A proline in a surface loop sat at the centre of this site, with side chains from both antibody chains gathered around it. The target was an EthD domain-containing protein from Sphingobium sp. SA916, and the binder was an antibody Fv.

Target sequence: MYVSLAFLKRNPNLTQQEFMDYWINVHAPMCRRILQPFGCRRYTATFPVASSAQATEGLGLDAVVQLAFDTKEQMEEALASPDFGVEERRKSSAHVFDLTAMRDMVGREHDALL

Starting design: VH: DVQLQESGPGLVKPSQSLSLTCSVTGYSSSKGGGENWIRQFPGNKLEWMGYIFKSGNIHYNPSLKNRVSITRDTSKNQFFLKLNSVTAEDTARYYCTRGHRIFDYWGQGTLVTVSA VL: DIVMTQSQKFMSTSVGDRVSITCKASQNVFSFFAWYQQKPGQSPKLLIYSASNRQTGVPDRFTGSGSGTDFTLTINNMKSEDLADYFCQQGFFLPWTFGAGTKLELK

Predicted starting complex, target first:
Amino acid sequence: MYVSLAFLKRNPNLTQQEFMDYWINVHAPMCRRILQPFGCRRYTATFPVASSAQATEGLGLDAVVQLAFDTKEQMEEALASPDFGVEERRKSSAHVFDLTAMRDMVGREHDALL
Amino acid sequence: DVQLQESGPGLVKPSQSLSLTCSVTGYSSSKGGGENWIRQFPGNKLEWMGYIFKSGNIHYNPSLKNRVSITRDTSKNQFFLKLNSVTAEDTARYYCTRGHRIFDYWGQGTLVTVSA
Amino acid sequence: DIVMTQSQKFMSTSVGDRVSITCKASQNVFSFFAWYQQKPGQSPKLLIYSASNRQTGVPDRFTGSGSGTDFTLTINNMKSEDLADYFCQQGFFLPWTFGAGTKLELK
């Protein structure tokens, strides 16, 4: 599968719990509908757990968000969409994330359990 | 300057398949968005039937699931509608359109009557 | 499916009037919303996209307003060529859905 990873820090005005709650209950439900026409197979967030002190010390991230697609063309079509520039989504992103700290990567996912 | 033109039989018998062609002329395949089919019933009700995107991604209206297929021939700038097992309730004017979420280019539409 | 409700099927009006056509979505569709005009024997024509943006070539007398669930198309200084059916449409939730239409008629 082809994947897009976003490496995110929360808006400094939010606690970790407020960040997770907003992403799960407000941000993601809207973005899922934006992604639906593009054949997105997975839309997930991975949040650090307390026992991951090394991840906190090494990376300093509050979430990793993954989008997964069957083909590179589907991924590129989704990522290029102006739908993510709608005002409501832009406001939601500014509320939940530190946009100055955001980084991303696109790649191919290999499943090594074969 | 995109132009779309529907073609196909105007009369189809119940239980048969409806097959339509949309021919696209004018501006560039570099433009994003999807190729859609929309129908308008007697009484003016509009129903979106489905799309095919440049990527090959397809989505159908669930009300038509299992009966509808949309395909394309990019070498001829054409895309196609097939609707199986038609009934009188499928009598409508069928439009091909271009757009994503919002439809800015429409064909003239072709009337398809399903009659015994 | 998202139901788009245009509560007025017919509206009587006169040339020069200000006319407002309303549409209500059964759920929040944000600004993924459009208005279409359809004259007899013609295909629908996009008037307004993203709730409030006029499509190229649409006269300034047409304005779209609203967001979320409640939307309005306003025609200022109504002209005889504006007599048509008007449809609302949401583009947020698949399947994309249309209102039943509002027909403008002369008094």

All structures were computed, and every gain or loss in binding reflects how a structure prediction model judged the interface, with nothing measured. Numbering is sequential along each chain. Antibody residues are marked heavy or light, and all others belong to the target.

The first variant changed light phenylalanine 93, which rested against Arg33 from CDR-L3, to leucine. Predicted binding was greatly reduced. The antibody could no longer be placed reliably, suggesting that a flat ring suited the arginine better than a branched side chain.

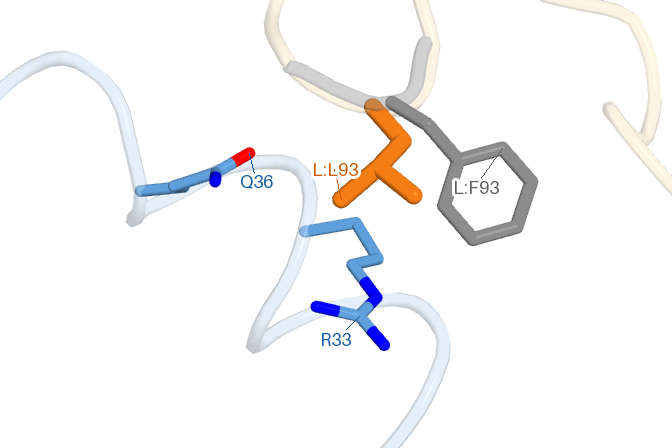
Light phenylalanine 93 (gray) to leucine (orange), with target Arg33 and Gln36 in blue. The close-ups each come from a single predicted structure, whose polar contacts are dashed; the description keeps to bonds found in a majority of the models.

Heavy asparagine 57 to threonine altered a CDR-H2 residue that touched Phe38 and hydrogen-bonded to the Pro37 backbone. This was expected to enhance affinity, and it became the working design. Threonine stayed against Phe38 but bonded to Gln74, while heavy Arg101 gained a hydrogen bond to the Arg33 backbone. The rearranged bonds may have seated the antibody better.

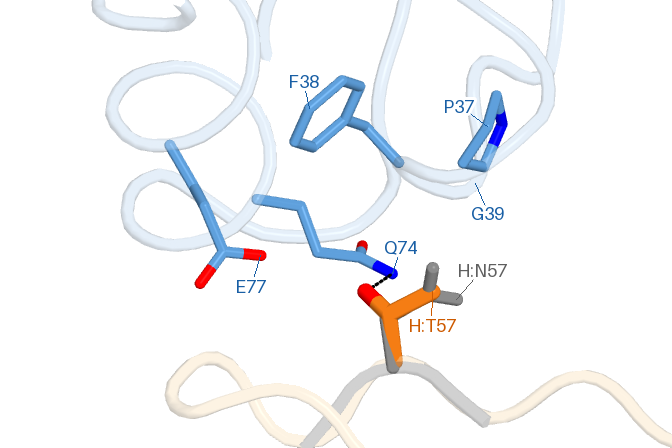
Heavy asparagine 57 to threonine, with target Pro37, Phe38 and Gln74.

Light leucine 94, lying against Gln36 and Pro37, was changed to valine. Predicted binding fell sharply, and no dependable pose emerged. Valine is also hydrophobic but is shorter, so it probably lacked the reach to cover this loop.

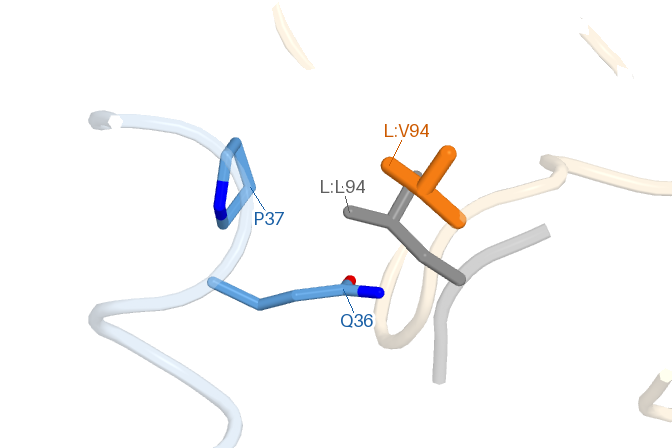
Light leucine 94 to valine, with target Gln36 and Pro37.

The next variant paired light serine 31 to aspartate with light leucine 94 to lysine. The serine had only grazed Glu88, while the leucine covered Gln36 and Pro37. Together they were expected to reduce affinity severely, and the placement became uncertain. An acid near Glu88 or a charge against the proline could each have been responsible.

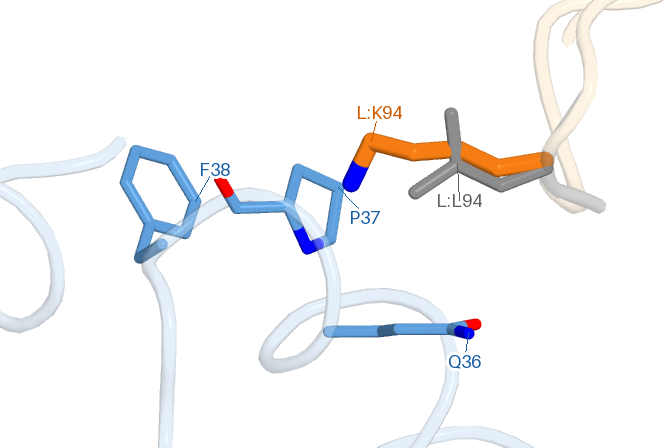
Light leucine 94 to lysine, overlaid on the earlier pose, with target Gln36, Pro37 and Phe38.

In CDR-L1, light phenylalanine 32 to histidine replaced a ring that leaned on Asp83 and Val86. Predicted binding was much reduced, with no convincing complex. The smaller, more polar ring was presumably a poor partner for the valine.

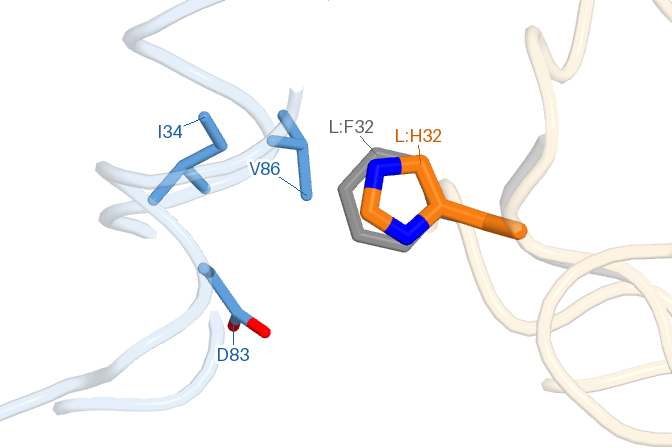
Light phenylalanine 32 to histidine, overlaid on the earlier pose, with target Ile34, Asp83 and Val86.

Heavy serine 55 sat against Glu73 and Gln74 and hydrogen-bonded to Glu77 through both backbone and side chain. Changing it to threonine reduced predicted binding. The side-chain bond survived, but the backbone bond disappeared and heavy Phe53 left Pro37. The added methyl may have nudged CDR-H2 out of position.

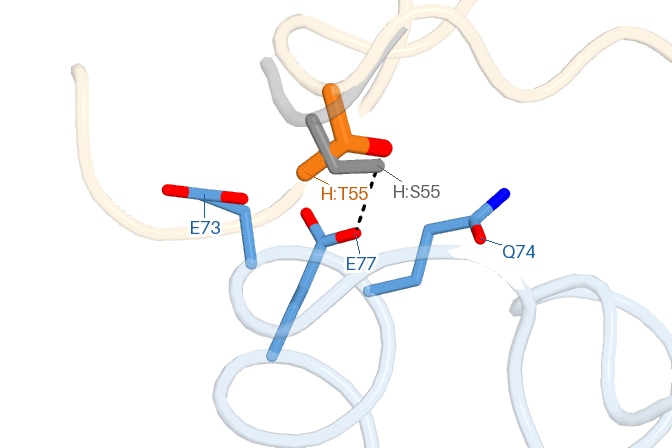
Heavy serine 55 to threonine, with target Glu73, Gln74 and Glu77.

Light serine 31 to glutamine came together with light phenylalanine 92 to glutamate. The serine had brushed Glu88, and the ring had touched Met30 and Arg33. Predicted binding was essentially unchanged, and neither was kept. Glutamine reached Val86 and glutamate formed a salt bridge with Arg33, but light Phe32 lost Val86 and light Leu94 lost Pro37. Gains and losses perhaps cancelled.

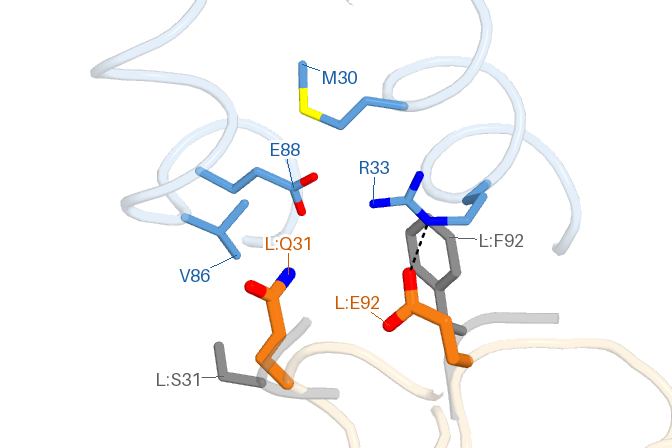
Light phenylalanine 92 to glutamate and light serine 31 to glutamine, with target Met30, Arg33, Val86 and Glu88.

Heavy arginine 101, in CDR-H3, was changed to lysine. It had formed a salt bridge with Asp83 and hydrogen bonds to the backbone of Arg33 and Ile34. A large reduction in predicted binding followed, leaving no trustworthy pose. Positive charge alone was evidently insufficient, and the geometry of the hydrogen-bonding group may have mattered more.

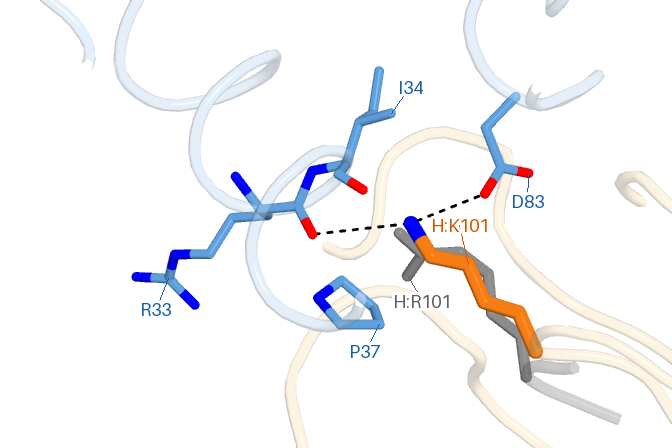
Heavy arginine 101 to lysine, with target Arg33, Ile34 and Asp83.

Heavy glycine 32 to phenylalanine put a side chain at a CDR-H1 position with no consistent target contact. Predicted binding improved, and the change joined the working design. The ring lay against Phe38, Glu77, Ala80, Ser81 and Pro82. Covering this surface probably outweighed the loss of contact between heavy Phe53 and Pro37.

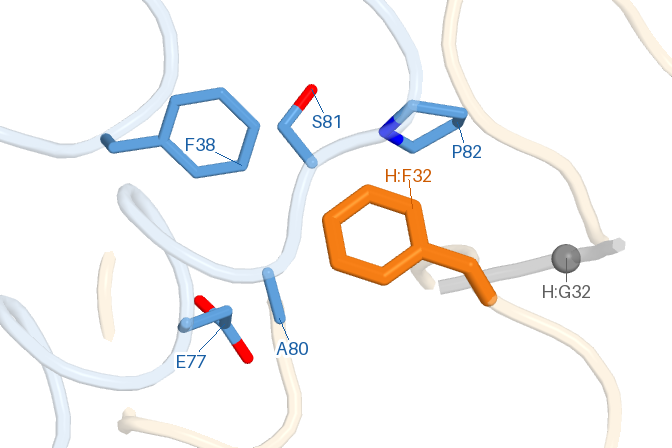
Heavy glycine 32 to phenylalanine, with the old binder overlaid on the new pose beside target Phe38, Glu77, Ala80, Ser81 and Pro82.

Heavy phenylalanine 53, now touching Phe38 and Glu77, was changed to leucine. The variant was expected to enhance affinity and was carried forward. Leucine kept the same partners and heavy His100 lost its contact with Pro37, so the contacts did not explain the gain.

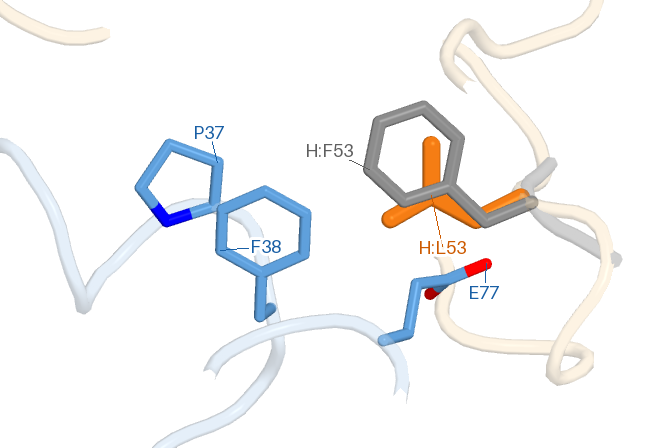
Heavy phenylalanine 53 to leucine, with target Pro37, Phe38 and Glu77.

Another variant combined heavy histidine 59 to asparagine with light phenylalanine 30 to isoleucine. The histidine had touched Pro37 and bonded to the Gln36 backbone, while the phenylalanine met Met30 and Glu88. Predicted binding was improved, and both entered the working design. Asparagine bonded to the Pro37 backbone instead, and isoleucine retained the ring's partners. Either might have fitted better, but their effects could not be separated.

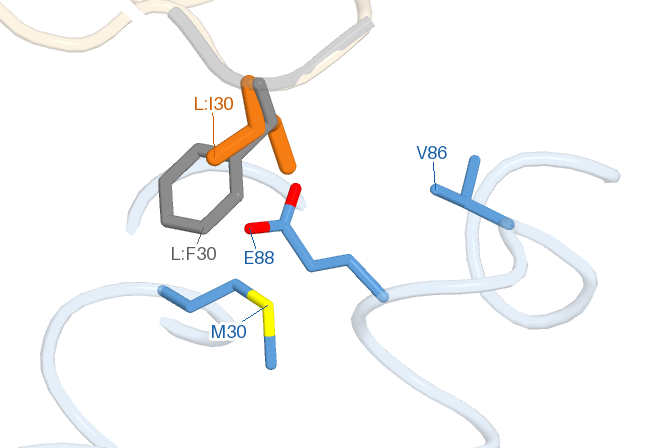
Light phenylalanine 30 to isoleucine, with target Met30, Val86 and Glu88.

Heavy leucine 53 to tyrosine was tried with heavy arginine 101 to asparagine. The leucine had contacted Phe38 and Glu77, and the arginine had linked Asp83 to the backbone of Arg33 and Ile34. Predicted binding was about unchanged, so the working design stood. Tyrosine kept the leucine's partners, asparagine hydrogen-bonded to Asp83, heavy His100 regained Pro37 and light Phe32 reached Ile34. In this combination, at least, the salt bridge appeared dispensable.

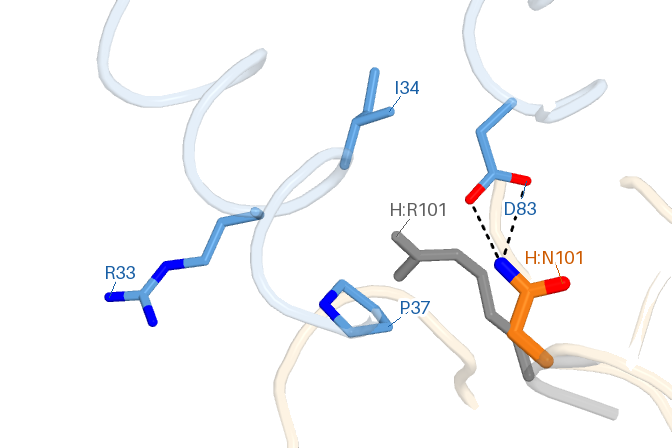
Heavy arginine 101 to asparagine, with target Arg33, Ile34 and Asp83.

Light serine 31, at the fringe of Val86 and Glu88, was changed to valine. This left predicted binding much the same and was not retained. Valine made equally glancing contact, probably too little to matter.

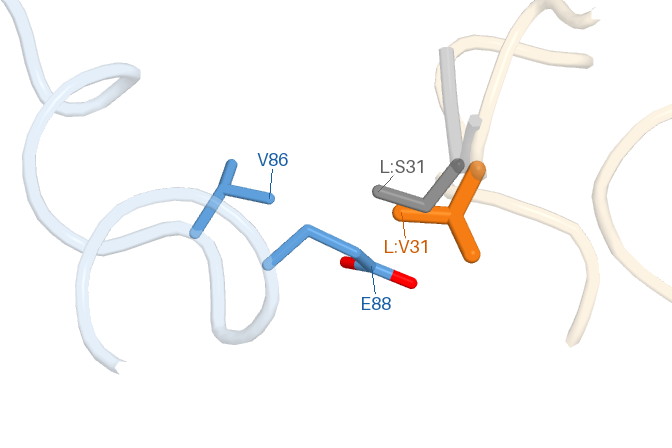
Light serine 31 to valine, with target Val86 and Glu88.

Heavy histidine 100 to tyrosine enlarged a residue that touched Phe38 and hydrogen-bonded to Asp83. It was expected to reduce affinity. Tyrosine kept those interactions and added a bond to Ser81, but heavy Lys54 lost its backbone bond to Glu77. Accommodating the larger ring may have disturbed CDR-H2.

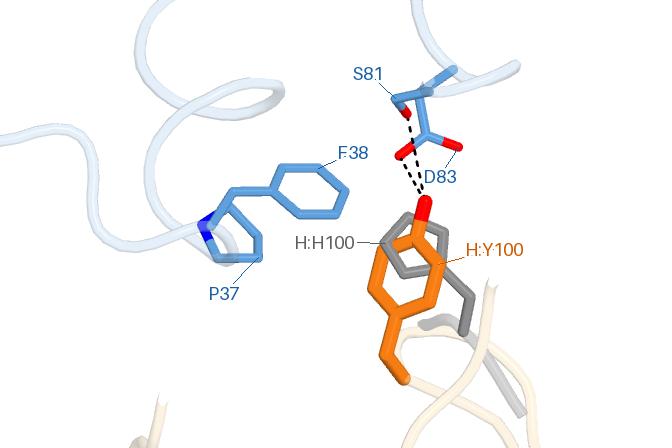
Heavy histidine 100 to tyrosine, with target Phe38, Ser81 and Asp83.

Light leucine 94, still against Gln36 and Pro37, was changed to aspartate. Predicted binding dropped steeply. The pose shifted and aspartate found no stable partner. Heavy Asn59 and light Trp96 lost their hold on Pro37, and heavy Ser55 its packing against Glu77. A short, charged side chain seemed unable to replace the leucine's nonpolar cover.

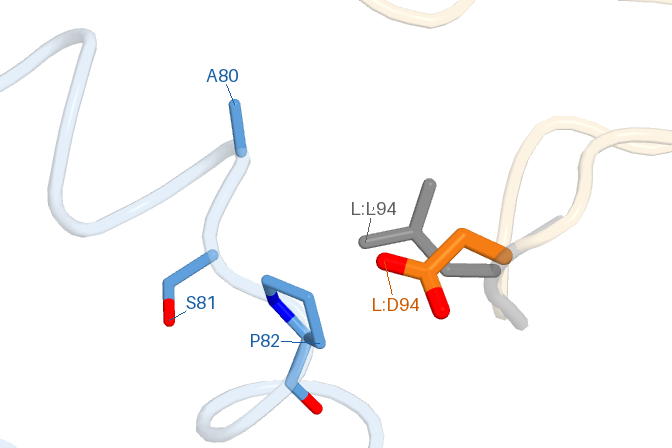
Light leucine 94 to aspartate, with the old binder overlaid on the new pose and target Ala80, Ser81 and Pro82 drawn.

Heavy leucine 53 to phenylalanine restored the original residue beside Phe38 and Glu77. Predicted binding was reduced. The ring and heavy His100 both regained Pro37, but heavy Asn59 lost its bond to that residue's backbone. Extra packing there may have cost the neighbouring residues their fit.

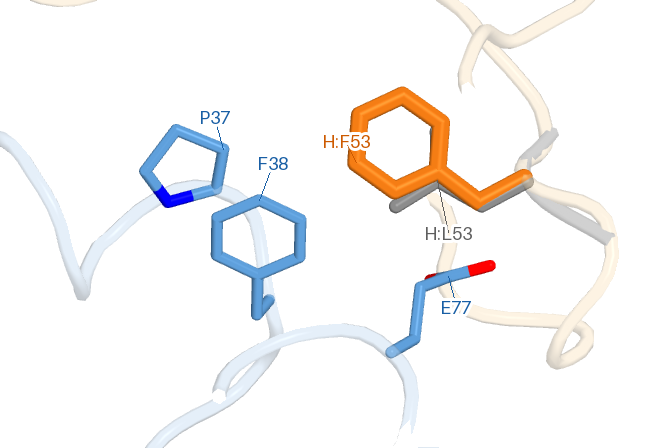
Heavy leucine 53 to phenylalanine, with target Pro37, Phe38 and Glu77.

The best design therefore carried heavy Phe32, Leu53, Thr57 and Asn59, together with light Ile30. Its predicted binding was greatly improved over the start, and its interface was modelled with confidence.

Final design: VH: DVQLQESGPGLVKPSQSLSLTCSVTGYSSSKFGGENWIRQFPGNKLEWMGYILKSGTINYNPSLKNRVSITRDTSKNQFFLKLNSVTAEDTARYYCTRGHRIFDYWGQGTLVTVSA VL: DIVMTQSQKFMSTSVGDRVSITCKASQNVISFFAWYQQKPGQSPKLLIYSASNRQTGVPDRFTGSGSGTDFTLTINNMKSEDLADYFCQQGFFLPWTFGAGTKLELK

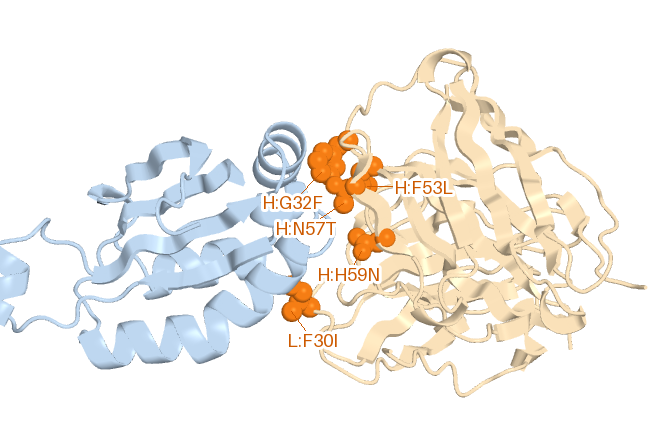
The final complex, with the target pale blue, the binder pale orange and side chains that differ from the start as orange spheres.

The predictions favored a binder that enclosed the Pro37 loop, with light Leu94 and Trp96 supplying nonpolar cover and heavy Tyr51 and Asn59 bonding to its backbone. Around Phe38 they favored a ring at heavy 32, leucine over phenylalanine at heavy 53, and threonine at heavy 57. The target's acids were best met by well-fitted hydrogen-bonding groups: heavy Ser55 for Glu77, and heavy His100 and Arg101 for Asp83, though heavy Asn101 was tolerated alongside heavy Tyr53. Phenylalanine was preferred at light 32, by Val86, and at light 93, by Arg33, whereas light 31 accepted other neutral residues. The predictions argued against shortening or charging light Leu94, trading those light-chain rings for smaller side chains, enlarging heavy Ser55 or His100, and treating lysine as a substitute for heavy Arg101.